# Shaping a minibinder against a MarR family regulator

An arginine on a loop between helices is the landmark of this site, flanked by a histidine-bearing helical face and a charged helical patch. The target is a MarR family winged helix-turn-helix transcriptional regulator from Burkholderiales.

Target sequence: MNDQAGSGHIDLRDQPGHLIRRAHQIAIAVFHHHLGREVTPIQYAVLRILQDSPGIDQVTLARQAALDTSTTADIAARLDAKGWIERQVLARGQRSLRLTPQGAAILAELVPAIRSVQAELLGRLADDEQAELLRLLRKFAGEDAAADE

Starting 70-residue minibinder: MDYEEINREVSRAMEESVEAAFEYLKALGFDDEQLFDWLLDHAVFLGAPPEVFEEIRRLLREARERRARQ

Predicted starting complex, target first:
Amino acid sequence: MNDQAGSGHIDLRDQPGHLIRRAHQIAIAVFHHHLGREVTPIQYAVLRILQDSPGIDQVTLARQAALDTSTTADIAARLDAKGWIERQVLARGQRSLRLTPQGAAILAELVPAIRSVQAELLGRLADDEQAELLRLLRKFAGEDAAADE
Amino acid sequence: MDYEEINREVSRAMEESVEAAFEYLKALGFDDEQLFDWLLDHAVFLGAPPEVFEEIRRLLREARERRARQ
Repeated sequence: MNDQAGSGHIDLRDQPGHLIRRAHQIAIAVFHHHLGREVTPIQYAVLRILQDSPGIDQVTLARQAALDTSTTADIAARLDAKGWIERQVLARGQRSLRLTPQGAAILAELVPAIRSVQAELLGRLADDEQAELLRLLRKFAGEDAAADE
Repeated sequence: MDYEEINREVSRAMEESVEAAFEYLKALGFDDEQLFDWLLDHAVFLGAPPEVFEEIRRLLREARERRARQ
């Protein structure tokens, strides 16, 4: 039979890596449109992890943020310099991380802007589509509940 | 400020070099600390190799050293 199937490549519009790259560019732009340039998405994520899990160490933070430990240390140092987190050296040199009162206040101030980001990113989807997208993204990323088994 | 355009241009400049992305953001009025924060965030997203992160750190150290000279 003729092997005239074109290049043999999958249609670019059906490749998740391409779609994720485009979606991420949109997400970052929307984030900064509402939050400005003083906070980055990864800084926001780290602050939220520490809000939910105060006192964890940098290894645990790195794992929860899906970052290597060196990069996590860089981000933590930046947030510490901004006065938004504190790092407490424990016995044996381990470091415990938590929000400062200023960091908690910054997160609280960001709530309306974050809600606007969420609405703008998801607002073209029907409610059931929004729920399904989030479910599938968690599953794709390996974050859907291990609780299901 | 048009953050869609800025993000595209940072990504494009990063394909050339970390220095190119640094200079682009600096021309837009980002201070050195903002430059580091933004480049670090982009490098994380791109899955950049360790050499890129080392270069970002180097550029920040150099910028801080220039400012700290008294």

All structures and outcomes were computed, not measured, with each effect judged by comparing predicted interfaces. Every mutant was made from and compared with the best design so far, called the template.

## 1. Asn7→Val

With Asn7→Val, in the binder's first helix, the mutant was predicted to bind better. Asparagine had rested against target Ile28 alone, whereas valine also reached Gln25 and Ala29, although binder Glu4 lost touch with Ala29. A small nonpolar side chain probably suited this partly hydrophobic face better than an amide. Val7 was carried forward.

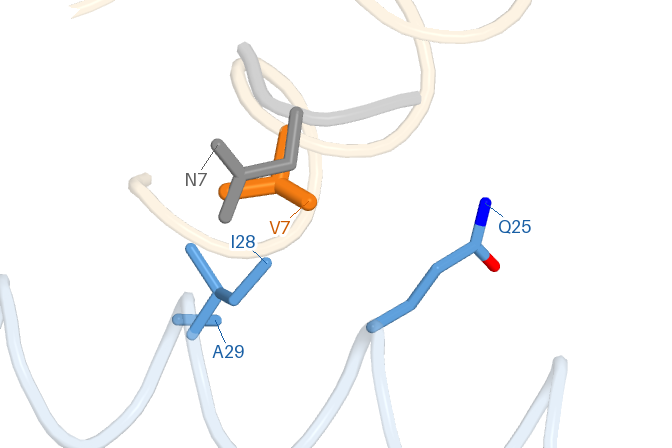
Asn7→Val beside target Gln25, Ile28 and Ala29, with the old side chain gray, the new one orange and target residues blue. The close-ups each come from a single predicted structure, whose polar contacts are dashed; the discussion ignores those that don't recur across predictions.

## 2. Ser11→Glu, Val18→Pro and Gln34→Glu

This mutant combined Ser11→Glu, Val18→Pro and Gln34→Glu, in helices 1, 2 and 3 respectively, and ranked better. Where serine had only grazed target Gln25, Glu11 lay against it, hydrogen-bonded to it and formed a salt bridge with Arg21. Position 18 made no lasting target contact in either form. Glu34 stayed against target Arg37, trading a hydrogen bond to Glu38 for a salt bridge with that arginine. The gain could not be assigned to any single edit, and all three entered the template.

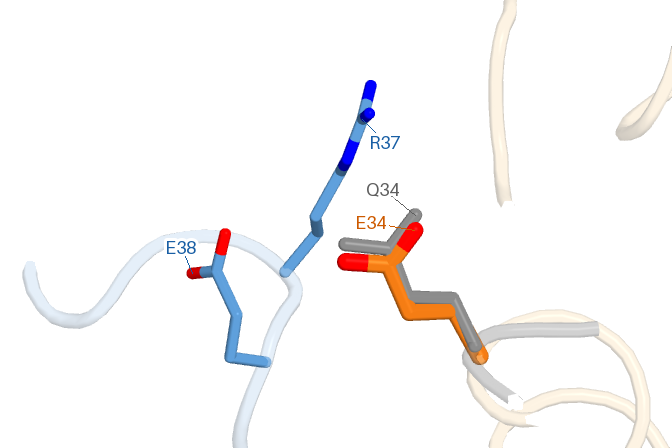
Gln34→Glu with target Arg37 and Glu38.

## 3. Tyr3→Phe

The modelled interaction got weaker with Tyr3→Phe, near the start of helix 1. Both rings sat against target Ala29, His32 and His33, so the direct contacts did not explain the loss. Elsewhere, the backbone of binder Gly29 lost its hydrogen bond to target Arg37, suggesting that the hydroxyl indirectly helped seat that loop. Tyr3 stayed.

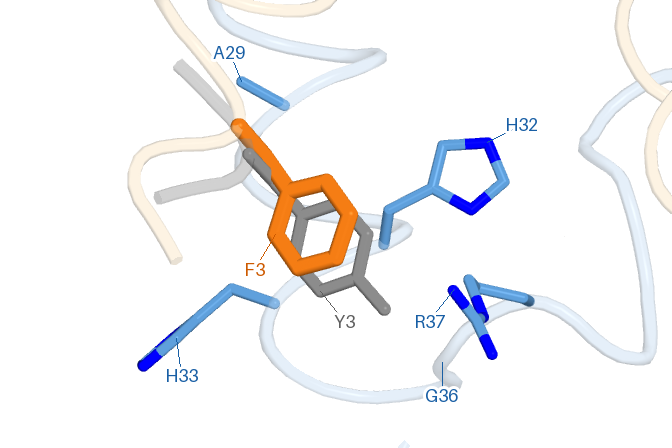
Tyr3→Phe among target Ala29, His32, His33, Gly36 and Arg37.

## 4. Trp38→Thr

Trp38→Thr, in helix 3, underperformed in silico. Tryptophan had pressed against target His32 and Arg37 and hydrogen-bonded to the Arg37 backbone, while threonine merely brushed Thr40. An indole offers both a broad surface and a hydrogen-bond donor, and threonine was probably too short to replace either. The template kept Trp38.

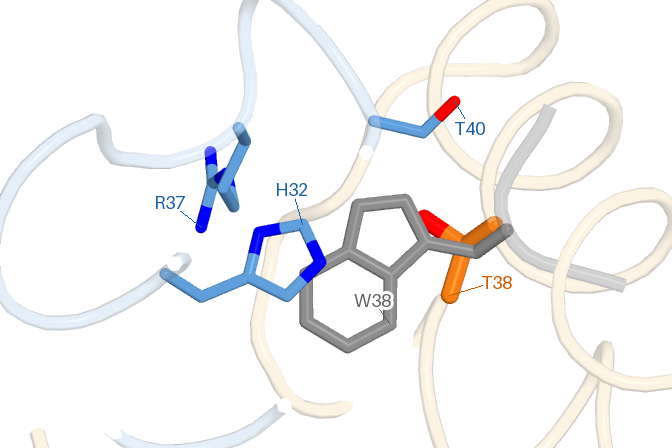
Trp38→Thr with target His32, Arg37 and Thr40.

## 5. Arg8→Tyr, Phe45→Met and Arg57→Lys

Together, Arg8→Tyr in helix 1, Phe45→Met in helix 3 and Arg57→Lys in helix 4 left the ranking about unchanged. Position 8 still only skimmed target Gln25. Methionine kept the contact with target His24 and added Ile28, while lysine preserved the salt bridge to target Asp74 but lost arginine's packing there. Gains and losses may have cancelled, or each edit may have mattered little. None was adopted.

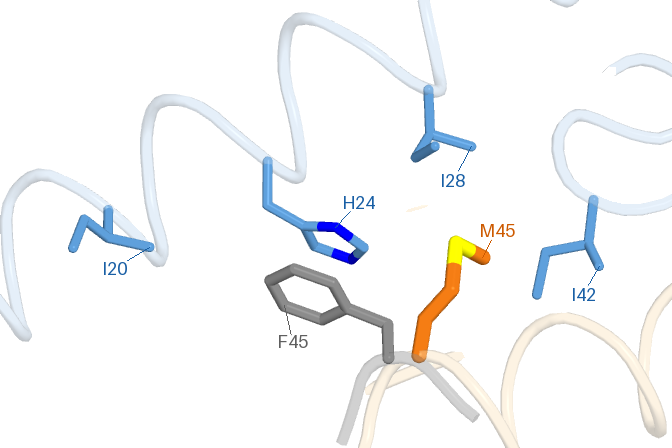
Phe45→Met near target Ile20, His24, Ile28 and Ile42.

## 6. Glu11→Ser

Glu11→Ser restored the original residue in helix 1, and the mutant was predicted to bind about as well as the template. The salt bridge to target Arg21 and the hydrogen bond to Gln25 both disappeared. These polar contacts apparently added little, so the gain in mutant 2 more likely involved Pro18, Glu34 or both. Glu11 remained.

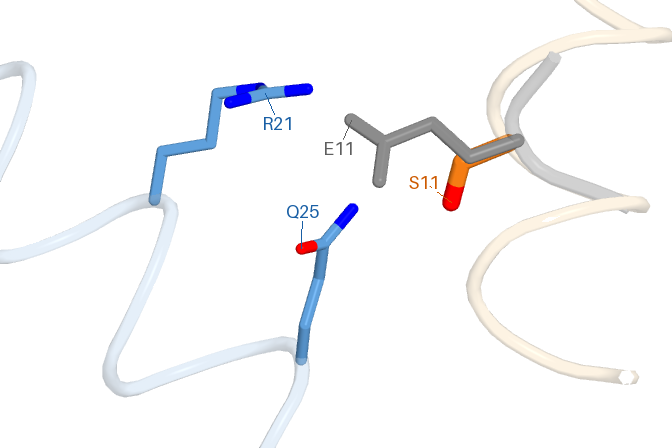
Glu11→Ser beside target Arg21 and Gln25.

## 7. Glu34→Trp

The mutant carrying Glu34→Trp, in helix 3, ranked far worse. Tryptophan gave up the salt bridge to target Arg37, lay against His32 and Arg37, and hydrogen-bonded to the Arg37 backbone. Meanwhile, binder Trp38 lost its own bond to that backbone. The bulky newcomer may have competed for the niche already filled by Trp38, one helical turn away. The edit was discarded.

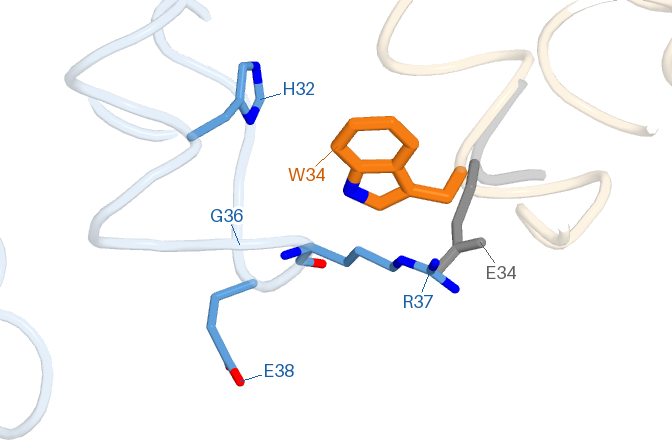
Glu34→Trp with target His32, Gly36, Arg37 and Glu38.

## 8. Leu35→Ile

Leu35→Ile, in helix 3, outperformed the template in silico. Neither isomer touched the target consistently, though binder Asp41 gained a contact with target Pro41. Moving the side-chain branch closer to the backbone may have adjusted how this interface helix sat, but the contacts offered no firm explanation. Ile35 joined the template.

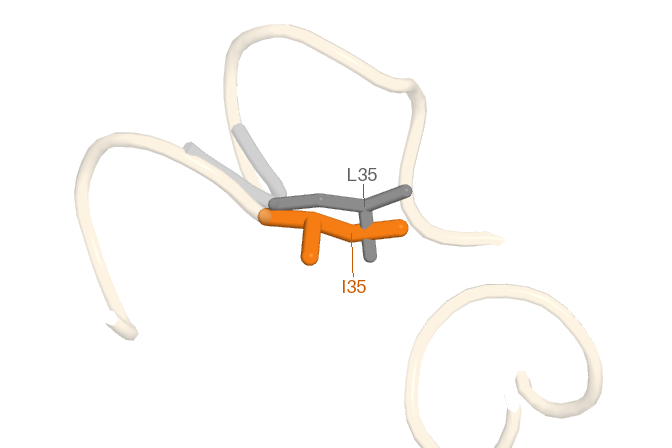
Leu35→Ile, with no target residue close enough to draw.

## 9. Glu33→Gln

Glu33→Gln, early in helix 3, was expected to reduce affinity. Both side chains leaned on target Arg78, and glutamine even added a hydrogen bond to it. However, the edit removed a negative charge beside that arginine. Charge attraction can act without a steady salt bridge, and here it was plausibly worth more than the neutral bond. Glu33 was retained.

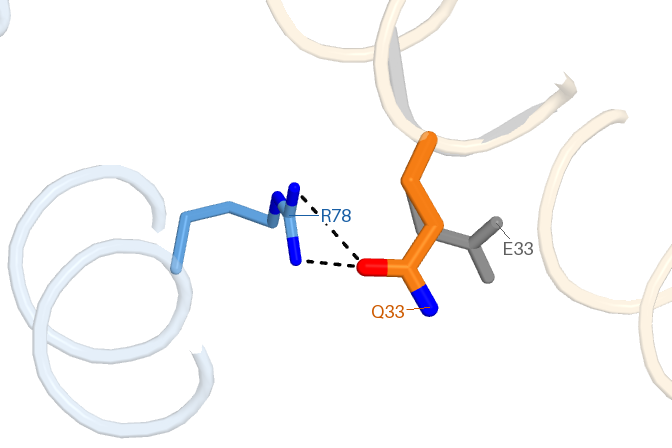
Glu33→Gln next to target Arg78.

## 10. Ala27→Arg

Ala27→Arg, in helix 2, made no appreciable difference to predicted binding. Neither residue engaged the target in a sustained way, which probably explained why the added size and charge were tolerated. The template kept alanine.

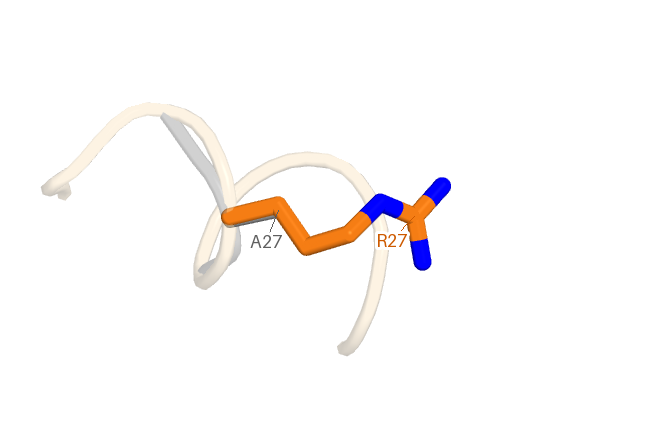
Ala27→Arg, with no target residue within drawing range.

## 11. Glu55→Asp

After Glu55→Asp, in helix 4, the mutant ranked roughly level with the template. The edit shortened an acidic side chain that had no stable partner on the target. Binder Asp41 lost its contact with target Pro41, hinting that this contact alone had not driven the gain in mutant 8. Glu55 stayed.

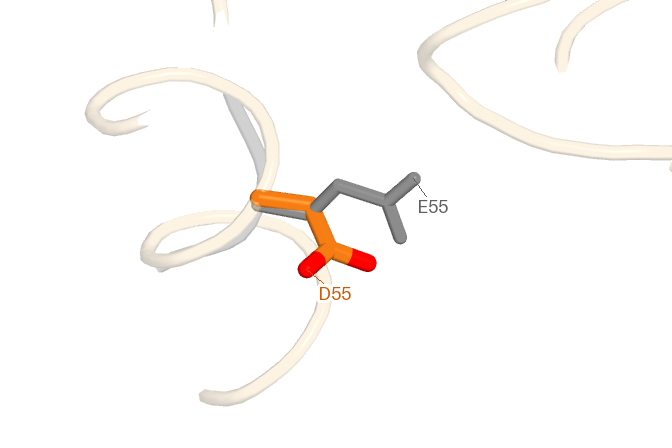
Glu55→Asp, with no target residue near enough to show.

## 12. Lys26→Arg

The modelled interaction held about steady with Lys26→Arg, in helix 2. The swap conserved the positive charge, and neither side chain settled against the target. It was not carried forward.

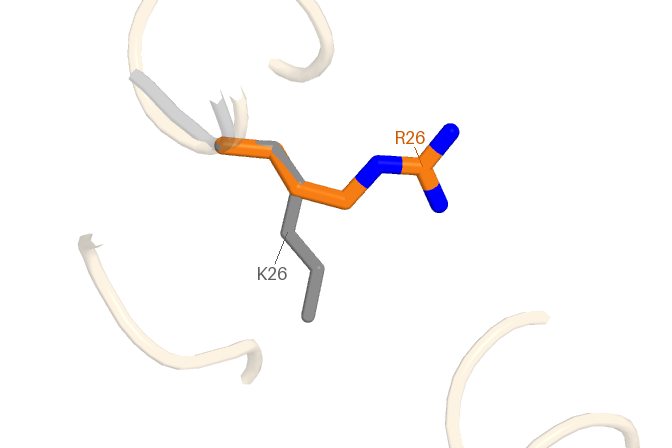
Lys26→Arg, too far from target residues for any to be drawn.

## 13. Glu4→Leu

Glu4→Leu, in helix 1, was expected to leave affinity much the same. Glutamate had touched target Ala29, while leucine also covered Gln25 and Ile26, and binder Arg8 gained a hydrogen bond to Gln25. The wider footprint brought no benefit, for reasons the contacts did not reveal. Glu4 remained.

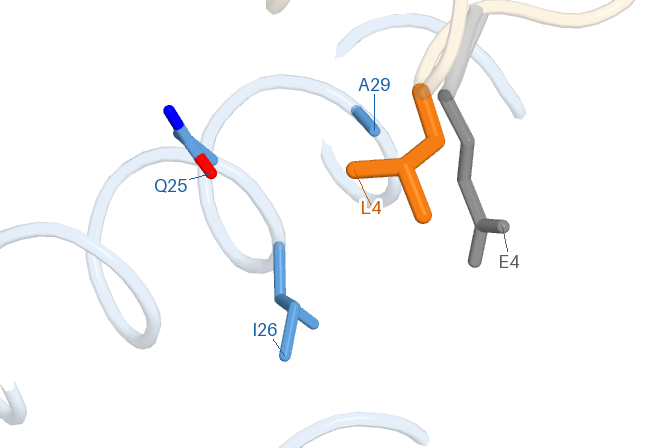
Glu4→Leu alongside target Gln25, Ile26 and Ala29.

## 14. Arg57→Phe

With Arg57→Phe, in helix 4, the mutant was predicted to bind worse. The ring still lay against target Asp74 but could not replace arginine's salt bridge to it. Lysine had kept that bridge in mutant 5 without an overall penalty, so positive charge seemed to be the useful property here. The template kept Arg57.

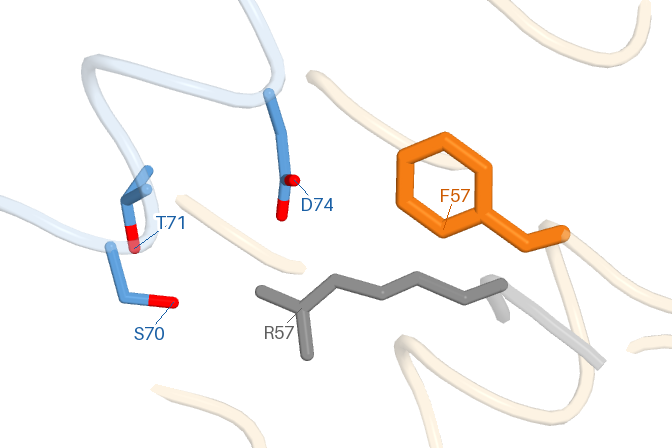
Arg57→Phe with target Ser70, Thr71 and Asp74.

## 15. Met14→Leu

The modelled interaction got stronger with Met14→Leu, in helix 1. Neither residue had a persistent target contact, but the interface shifted elsewhere. Binder Glu11 gained a hydrogen bond to target His24 while losing its bridge to Arg21, binder Asp41 hydrogen-bonded to target Thr40, and binder Val44 reached target Ile42. The less flexible leucine may have altered packing within the binder, making the effect indirect. Leu14 was adopted.

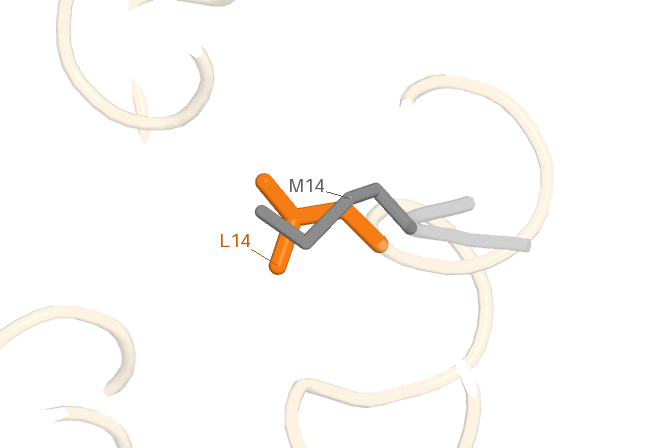
Met14→Leu, with no target residue close enough to appear.

## 16. Glu34→Leu

Glu34→Leu, in helix 3, performed about as well as the template in silico. Leucine lost the salt bridge to target Arg37 but rested against both Arg37 and Glu38, and binder Glu33 gained a bridge to target Arg78. Binder Trp38 kept its hydrogen bond to the target backbone. This suggested that the large loss in mutant 7 owed more to bulk than to missing charge. Glu34 stayed.

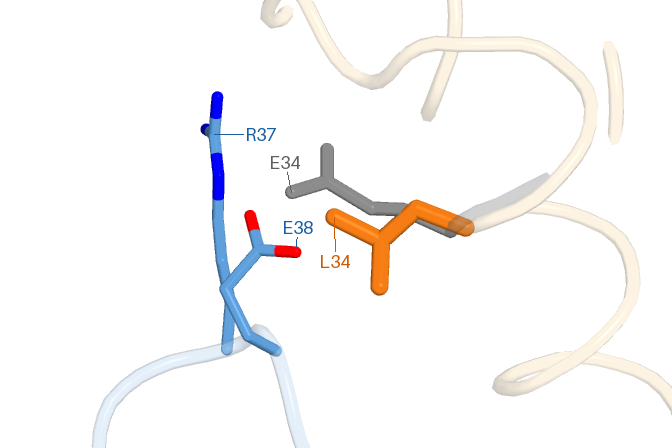
Glu34→Leu beside target Arg37 and Glu38.

## The resulting design

The best design carried Asn7→Val, Ser11→Glu, Met14→Leu, Val18→Pro, Gln34→Glu and Leu35→Ile. It ranked far better than the start, and its interface was predicted with confidence.

Final sequence: MDYEEIVREVERALEESPEAAFEYLKALGFDDEEIFDWLLDHAVFLGAPPEVFEEIRRLLREARERRARQ

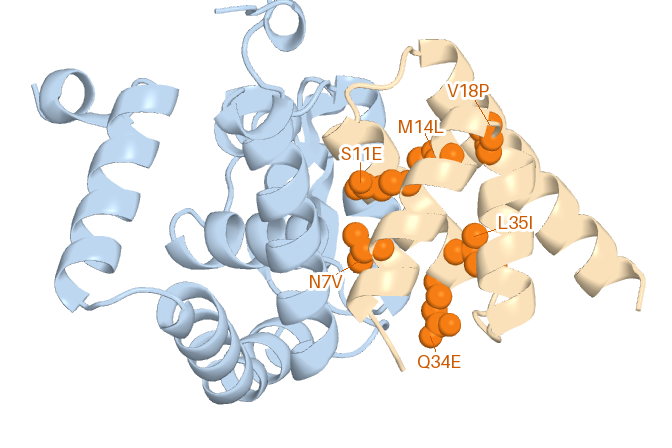
The final complex, with the target pale blue, the binder pale orange and side chains that differ from the start as orange spheres.

## What this target wants

Around the target's Arg37 loop and His32, the predictions favored tryptophan at binder position 38, with a medium-sized neighbor such as glutamate or leucine at 34. Along the adjoining target helix, they favored tyrosine at binder position 3 and a small nonpolar valine at 7. At the charged patch, they preferred an acid at binder position 33 facing target Arg78 and a positive side chain at 57 facing target Asp74. Binder Leu14 and Ile35 were also favored, apparently for indirect reasons.

In the final model, binder Asp37 formed salt bridges with target Arg78 and Lys82, binder Asp41 hydrogen-bonded to target Thr40 and the Ile42 backbone, and binder Val44 and Phe45 supplied nonpolar contact around Ile42. None of these positions was tested alone.

The predictions argued against shrinking binder Trp38, crowding it with another tryptophan at 34, removing the hydroxyl of Tyr3, or neutralizing Glu33 or Arg57.